The target is a DUF2249 domain-containing protein from Fervidicoccus fontis.

Target sequence: MSSSSCKEKEIVIEDVSKCTEHPFTLLIEKMECANENGEIFAVTVPSGTVPFNLLLDYANKYNVLIDVKPENDKIKYIIIPKKRSNKF

Starting nanobody, numbered sequentially along the chain: QVQLQESGGGLVQPGGSLRLSCAASGRTSGAIADSWFRQAPGKEREFVATANVFNGRTFYADSVQGRFTVSRDNAKNTVYLQMNSLKPEDTAVYYCAILIDGDSGGAPFYWGQGTQVTVSS

In silico complex, binder last:
């Protein structure tokens, strides 16, 4: 697993057309990171970019919670592990 | 398609209360978050409040915490913003915005047209 995919805890995507990685794929990667590391991640994307029902299905699979915070025309998805961080 | 119409704005004295309503029509199943924003003259639109419908969590801007409450009446397809202890700095056009899960194109926000709230003696 690339350590760079789990090092960035907060990512803002301004323009989806300029991303080399799909925002949905990025969210799934951060769910895996959150579940494995016990850490909180946030990804902000333009509204209408991510199908929420599918995102919630993956959150259940990775045992994480999702909170949604609107930021004007963007949505901050906050990915919260159900298990606490354990640094050992 | 979803259409939103705010109502309940008006002129109120400092310390007063208002309840804004946001009536939704069209497809409203799949609502994710009920949100309120406001824009005062000469200022950028700012976040006021949101309730995450799917998990029940609420978030408020610091400037309104403890004074404003967001809620929903599912039977009426209506979102509310109860505003108490109003101050002149709460004067703005208030917009409701509802995040609704789409079939295939993501989860867009739907916006109302706005309702004016003026707090003045």
């Amino acid at each position: 697993m690339s350590s760079s995919s789990c090092k960035e805890k907060e990512i803002v995507i301004e323009d989806v057309s300029k991303c080399t990685e799909h925002p949905f794929t990025l969210l799934i990667e951060k769910m895996e990171c959150a579940n494995e590391n016990g850490e909180i991640f946030a990804v902000t994307v333009p509204s209408g970019t991510v199908p929420f029902n599918l995102l919630l299905d993956y959150a259940n699979k990775y045992n994480v919670l999702i909170d949604v915070k609107p930021e004007n025309d963007k949505i901050k998805y906050i990915i919260i592990p159900k298990k606490r961080s354990n640094k050992f | 398609q979803v259409q939103l119409q705010e109502s309940g704005g008006g002129l109120v004295q400092p310390g007063g209360s208002l309840r804004l309503s946001c009536a939704a029509s069209g497809r409203t199943s799949g609502a994710i978050a009920d949100s309120w924003f406001r824009q005062a003259p000469g200022k950028e639109r700012e976040f006021v409040a949101t309730a995450n419908v799917f998990n029940g969590r609420t978030f408020y801007a610091d400037s309104v915490q403890g004074r404003f409450t967001v809620s929903r009446d599912n039977a009426k397809n209506t979102v509310y913003l109860q505003m108490n202890s109003l101050k002149p700095e709460d004067t703005a056009v208030y917009y409701c915005a509802i995040l609704i899960d789409g079939d295939s194109g993501g989860a867009p926000f739907y916006w109302g047209q706005g309702t004016q709230v003026t707090v003045s003696s």

All structures and binding outcomes here are computed, and none has been tested by experiment.

## Variant 1

Leu99Ser was predicted to be severely damaging. Leu99, in the binder's CDR3, had rested against target Ile75, and with serine the complex could not be modelled reliably. A small polar side chain probably cannot cover this hydrophobic spot. The starting design remained the running best.

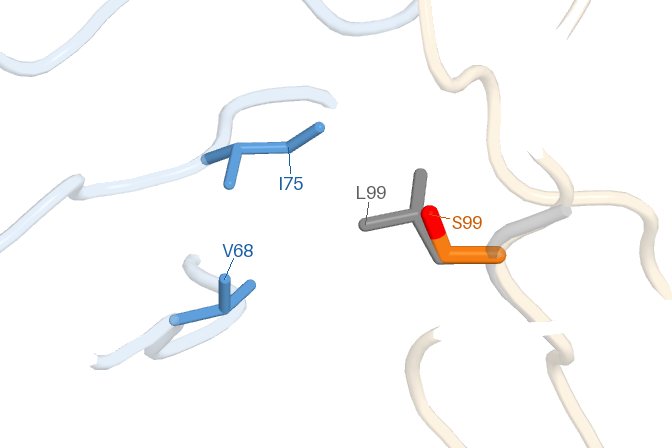
Leu99Ser, overlaid on the earlier pose near target Val68 and Ile75, with the old side chain in gray, the new one in orange and target residues in blue. Only one of the repeated predictions is pictured each time, with dashes for its possible hydrogen bonds; the description keeps to bonds found in a majority of the models.

## Variant 2

Phe54Tyr + Gly106Tyr + Phe109Leu came out ahead in the prediction and became the running best. In CDR2, Tyr54 kept contact with target Phe52, reached Leu56 and added a hydrogen bond to the Ile66 backbone. In CDR3, Tyr106 lay along the target's Gly48–Pro51 loop, which glycine had only grazed, while Leu109 retained target Pro70 and Ile75 but not Ser47. Fuller coverage of the loop and the added hydrogen bond may have outweighed contacts lost by binder Asp101, although no single mutation could be credited.

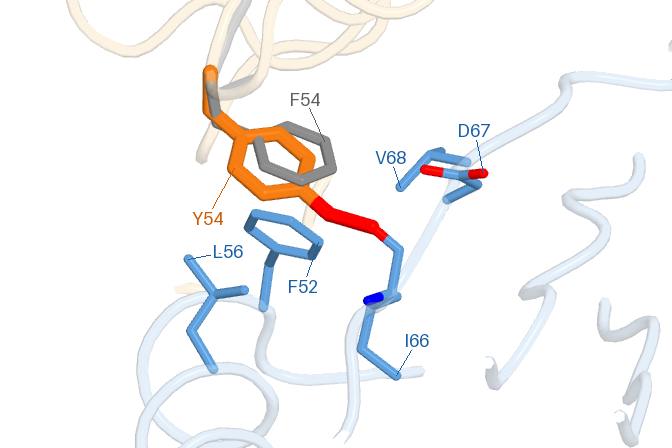
Phe54Tyr beside target Phe52, Leu56 and Ile66.

## Variant 3

Tyr54Ile + Tyr106Gly + Leu109Phe fell far behind in the prediction, yielded no dependable pose and was discarded. The last two mutations restored starting residues, so this was simply the starting design with isoleucine in place of Phe54. That suggests binder position 54 needs an aromatic ring against target Phe52, for which a shorter, branched side chain is a poor substitute.

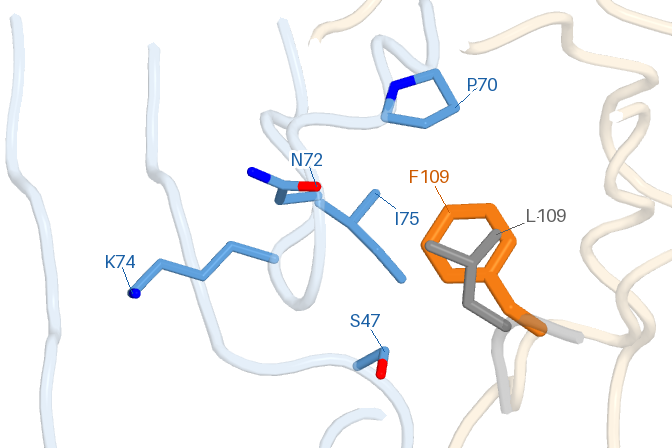
Leu109Phe near target Ser47, Pro70 and Ile75.

## Variant 4

Ala33Leu gave a much poorer predicted binder and was dropped. Ala33, in CDR1, had touched target Pro70, and leucine reached Val68 as well. However, the binder lost the contacts of Asn52 with target Val68 and Leu109 with Pro70, along with the hydrogen bond from Asn55 to the Ile66 backbone. The extra bulk probably pushed its neighbors off the target strand.

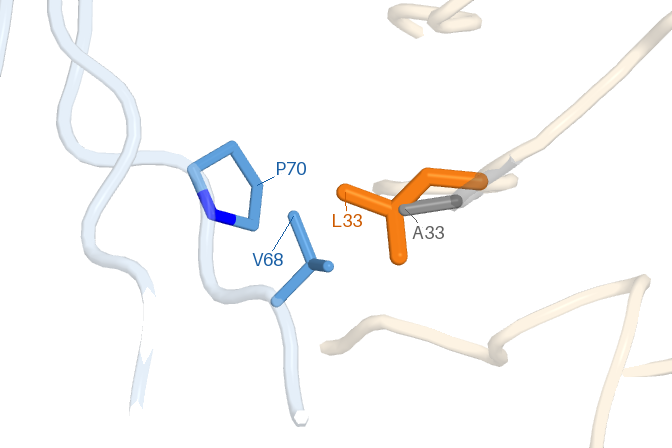
Ala33Leu beside target Val68 and Pro70.

## Variant 5

With Pro108Lys, predicted affinity was higher, and the variant became the running best. Neither side chain at this CDR3 position did more than brush the target near Gly48. The adjacent binder Leu109 gained a hydrogen bond from its backbone to target Ser47, while framework Arg45 lost one to target Asn72. Removing proline's constraint may have let the loop settle more favorably.

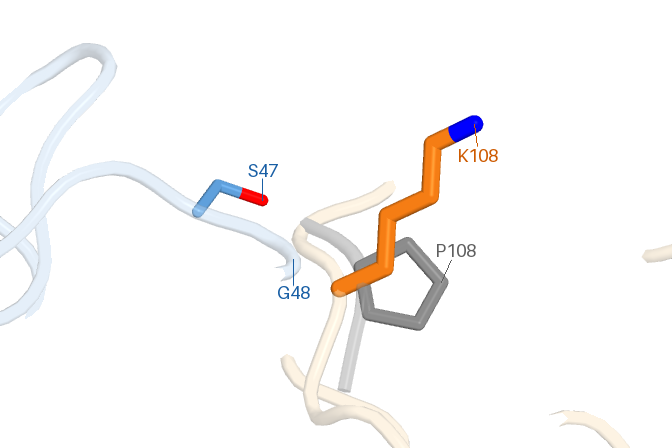
Pro108Lys near target Ser47 and Gly48.

## Variant 6

Asn55Asp + Gly105Asn was computed to be strongly unfavorable and was not kept. Asn55, in CDR2, had hydrogen-bonded to target Asp67 and the Ile66 backbone, whereas aspartate made no lasting contact. Its side chain cannot donate those bonds and would be expected to repel Asp67. Asn105 in CDR3 stayed as peripheral as glycine, so position 55 was the likelier cause, though it was not tested alone.

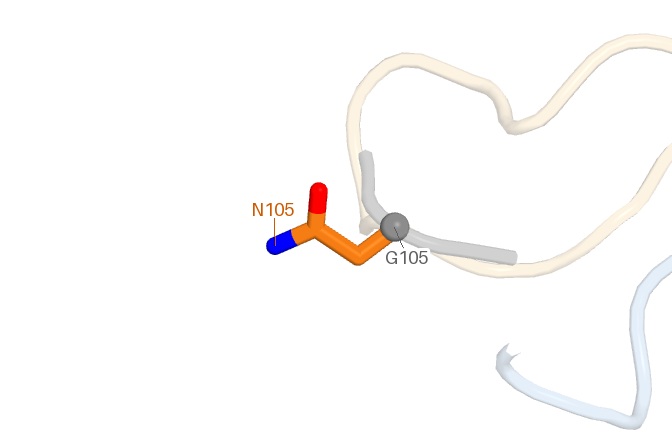
Gly105Asn, with no target residue close enough to be drawn.

## Variant 7

Predicted affinity was far lower for Ile32Phe + Asn55Ser + Tyr106Pro, leaving the running best unchanged. Phe32 in CDR1 met target Phe52 and Val68, as isoleucine had. Ser55 still bonded to target Asp67, but both it and binder Tyr54 lost their hydrogen bonds to the Ile66 backbone, and Pro106 no longer reached target Pro51. A looser hold on the strand or a stiffened CDR3 could have been responsible.

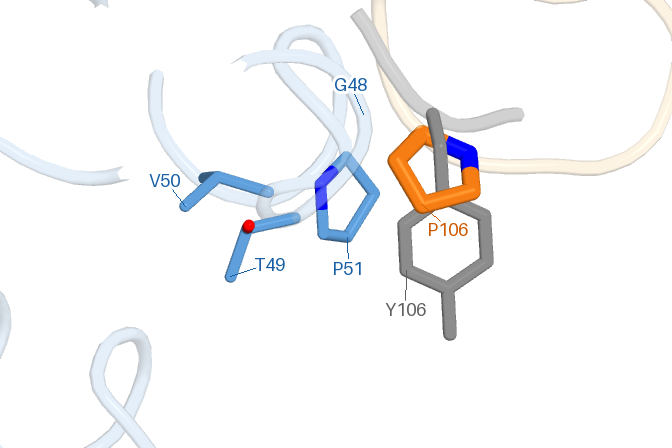
Tyr106Pro along target Gly48, Thr49, Val50 and Pro51.

## Variant 8

Ile32Val + Tyr54Trp was predicted to be tolerated, but offered no advantage and was not adopted. Val32 preserved the contacts with target Phe52 and Val68. Trp54 lay against target Phe52 and Ile66, giving up tyrosine's hydrogen bond and its contacts with Leu56 and Val68. Keeping hydrophobic side chains around Phe52 appeared to be sufficient.

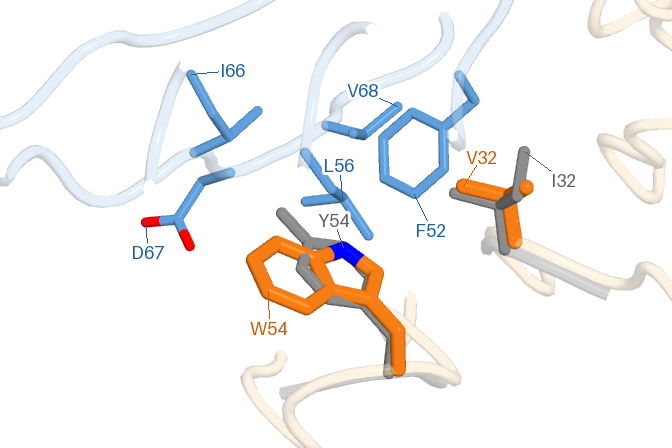
Tyr54Trp and Ile32Val near target Phe52, Leu56, Ile66 and Val68.

## Variant 9

Arg57Met + Ala107Ser came out behind in the prediction and was set aside. Met57 in CDR2 still touched target Asp67 but could not form arginine's salt bridge. Ser107 in CDR3 kept the main-chain hydrogen bonds to target Gly48 and Val50 and added a bond to the Phe52 backbone. Either the lost positive charge or a hydroxyl in largely nonpolar surroundings might explain the decline.

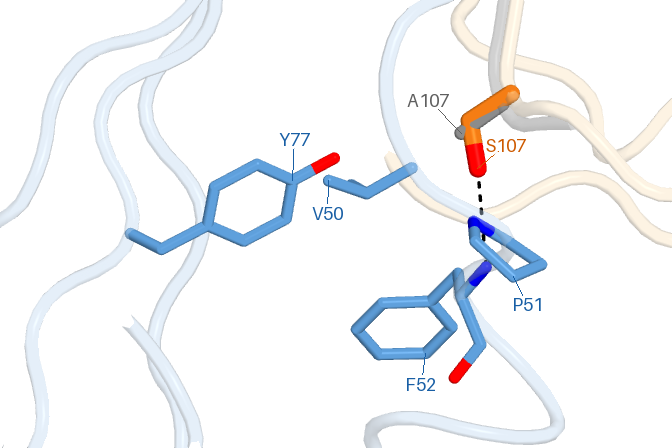
Ala107Ser near target Val50, Phe52 and Tyr77.

## Variant 10

Asp101Glu + Tyr106Arg was predicted to be advantageous and became the running best. Asp101 had touched target Phe52 and bonded to the Asn53 backbone. The longer glutamate contacted Pro51, Phe52 and Asn53 and bonded to the backbones of the last two, plausibly because a carboxylate suits the free amides at the start of a helix. Arg106 gave up target Pro51 but still lay along Gly48–Val50 and added a hydrogen bond to the Gly48 backbone. The two contributions were not separated.

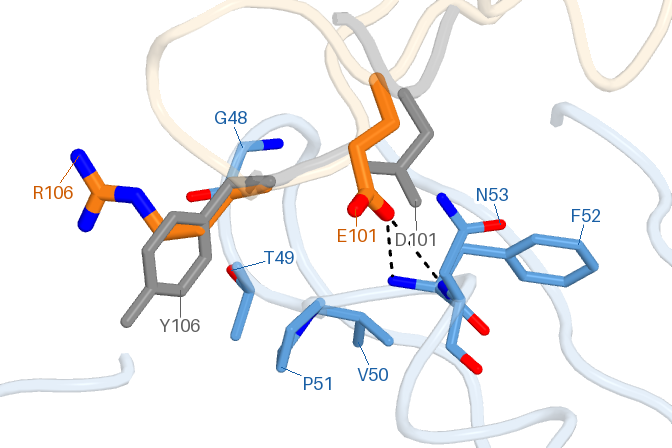
Tyr106Arg and Asp101Glu along the target segment from Gly48 to Asn53.

## Variant 11

Ala107Leu lowered predicted affinity sharply and was not retained. Leucine reached target Phe52 and Ile75, but only the Gly48 bond survived of alanine's two main-chain hydrogen bonds. Binder Glu101 also lost its contact with target Pro51 and its bond to the Phe52 backbone. The larger side chain probably displaced CDR3, at a cost its new hydrophobic contacts could not repay.

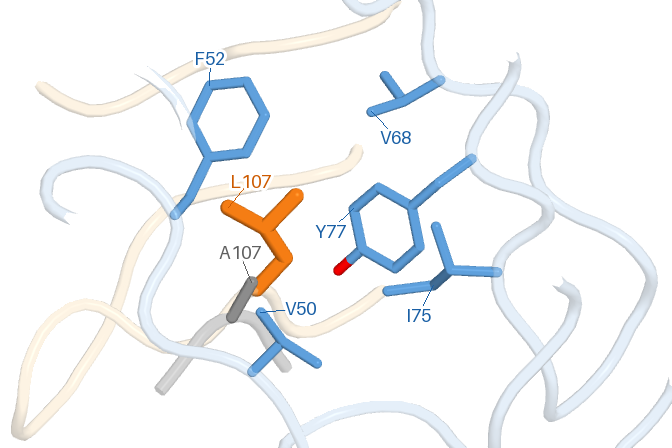
Ala107Leu among target Val50, Phe52 and Ile75.

## Variant 12

Phe59Thr was computed to be unfavorable, so phenylalanine stayed. Its ring, in CDR2, had leaned on target Asp67, while threonine made no persistent contact and was presumably too short. The backbone of binder Arg45 also lost a hydrogen bond to target Asn72.

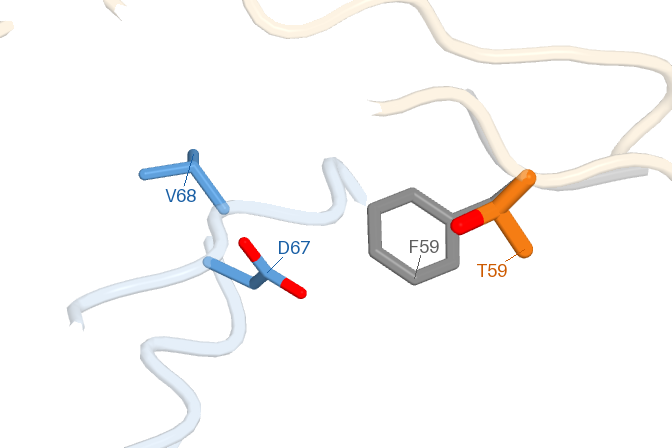
Phe59Thr near target Asp67 and Val68.

## Variant 13

Glu101Asp + Leu109Phe, which restored two starting residues, was a far poorer predicted binder and was discarded. Asp101 kept both hydrogen bonds to the target backbone but lost nonpolar contact with Pro51 and Asn53. Phe109 met the same target residues as leucine, yet binder Ala33 left target Pro70 and framework Phe37 left Glu71. The ring may have shifted the binder, but these modest changes did not fully explain so large a drop.

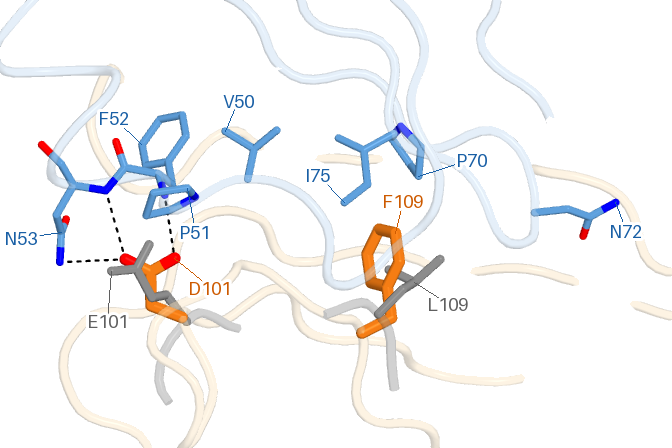
Glu101Asp and Leu109Phe near target Phe52, Asn53, Pro70 and Ile75.

## Variant 14

Tyr54Trp on its own left predicted affinity essentially unchanged, and tyrosine was kept. Tryptophan held on to target Phe52 and exchanged the Leu56 contact and the Ile66 hydrogen bond for contact with Val68. As in variant 8, the aromatic ring seemed to matter more than the hydroxyl.

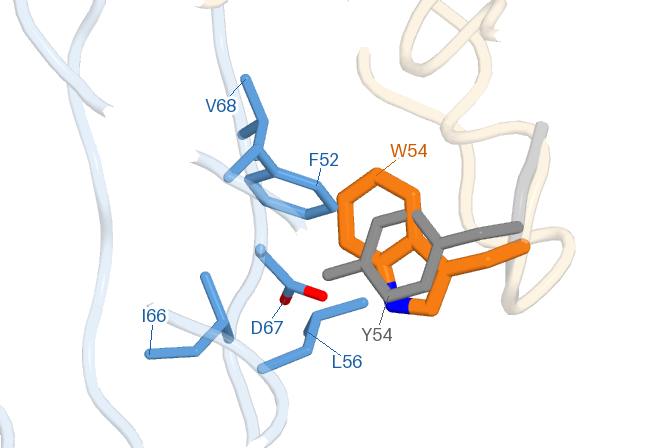
Tyr54Trp beside target Phe52, Leu56, Ile66 and Val68.

## Variant 15

Arg57Lys came out level in the prediction and did not replace the running best. Lysine touched target Asp67 without forming the salt bridge, while binder Phe59 gained contacts with target Lys69 and Ile78. The bridge thus appeared dispensable, perhaps because a positive charge remained nearby or because those contacts compensated.

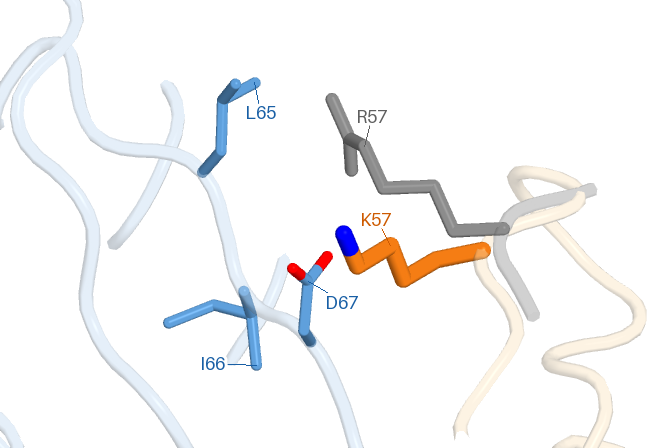
Arg57Lys near target Leu65, Ile66 and Asp67.

## Variant 16

Gly105Met + Leu109Gly was predicted to be highly damaging, produced no credible pose and was dropped. Gly105 had only skimmed target Val50 and Pro51, whereas Leu109 had covered Pro70 and Ile75. Removing that hydrophobic side chain was the more obvious explanation, although an effect of methionine could not be excluded.

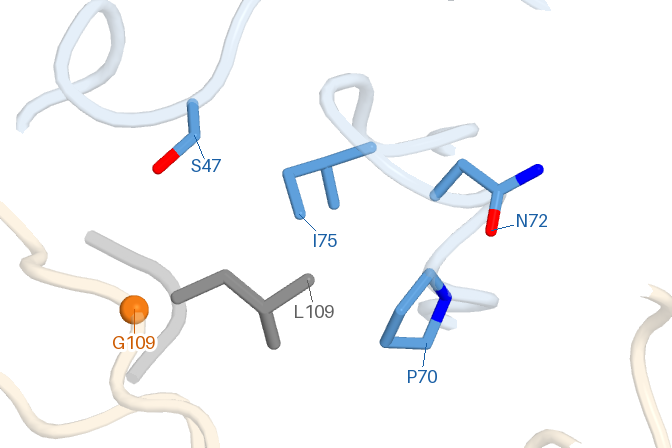
Leu109Gly, overlaid on the earlier pose near target Ser47, Pro70 and Ile75.

## The resulting design

The best design was variant 10, carrying Phe54Tyr + Asp101Glu + Gly106Arg + Pro108Lys + Phe109Leu relative to the start. It was a far better predicted binder than the starting nanobody, and its interface was modelled with confidence.

Final sequence: QVQLQESGGGLVQPGGSLRLSCAASGRTSGAIADSWFRQAPGKEREFVATANVYNGRTFYADSVQGRFTVSRDNAKNTVYLQMNSLKPEDTAVYYCAILIEGDSGRAKLYWGQGTQVTVSS

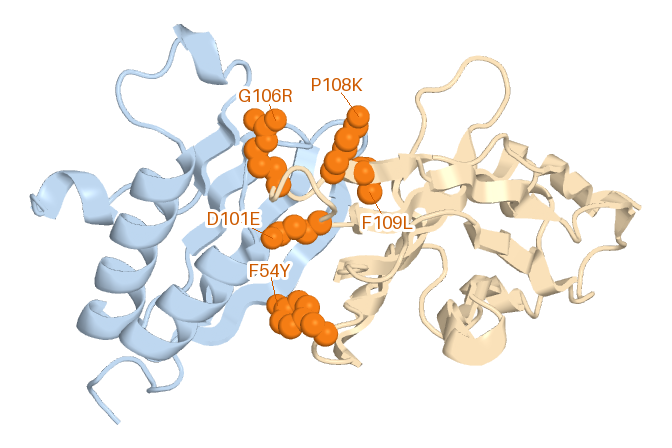
The final complex, with the target in pale blue, the binder in pale orange and side chains that differ from the start as orange spheres.

## What the predictions favor

The predictions favor a binder that covers the target's hydrophobic residues and hydrogen-bonds to the backbone beside them. Target Pro70 and Ile75 are best served by leucines at binder positions 99 and 109, and target Phe52 by an aromatic ring at 54, with isoleucine or valine at 32.

Along the target strand, the preferred binder residues are Asn55 to bond with Ile66 and Asp67, arginine or lysine at 57, and Phe59. Across target Ser47–Asn53, they are Glu101 at the start of the helix, a long side chain such as arginine at 106, Ala107 for main-chain pairing, and lysine rather than proline at 108.

The predictions argue against added bulk at binder positions 33 and 107, where extra contacts came at the expense of hydrogen bonds, and against small side chains at 59 and 99 or isoleucine at 54. Glycine at 109 and a negative charge facing target Asp67 also look best avoided, although both were seen only alongside another mutation.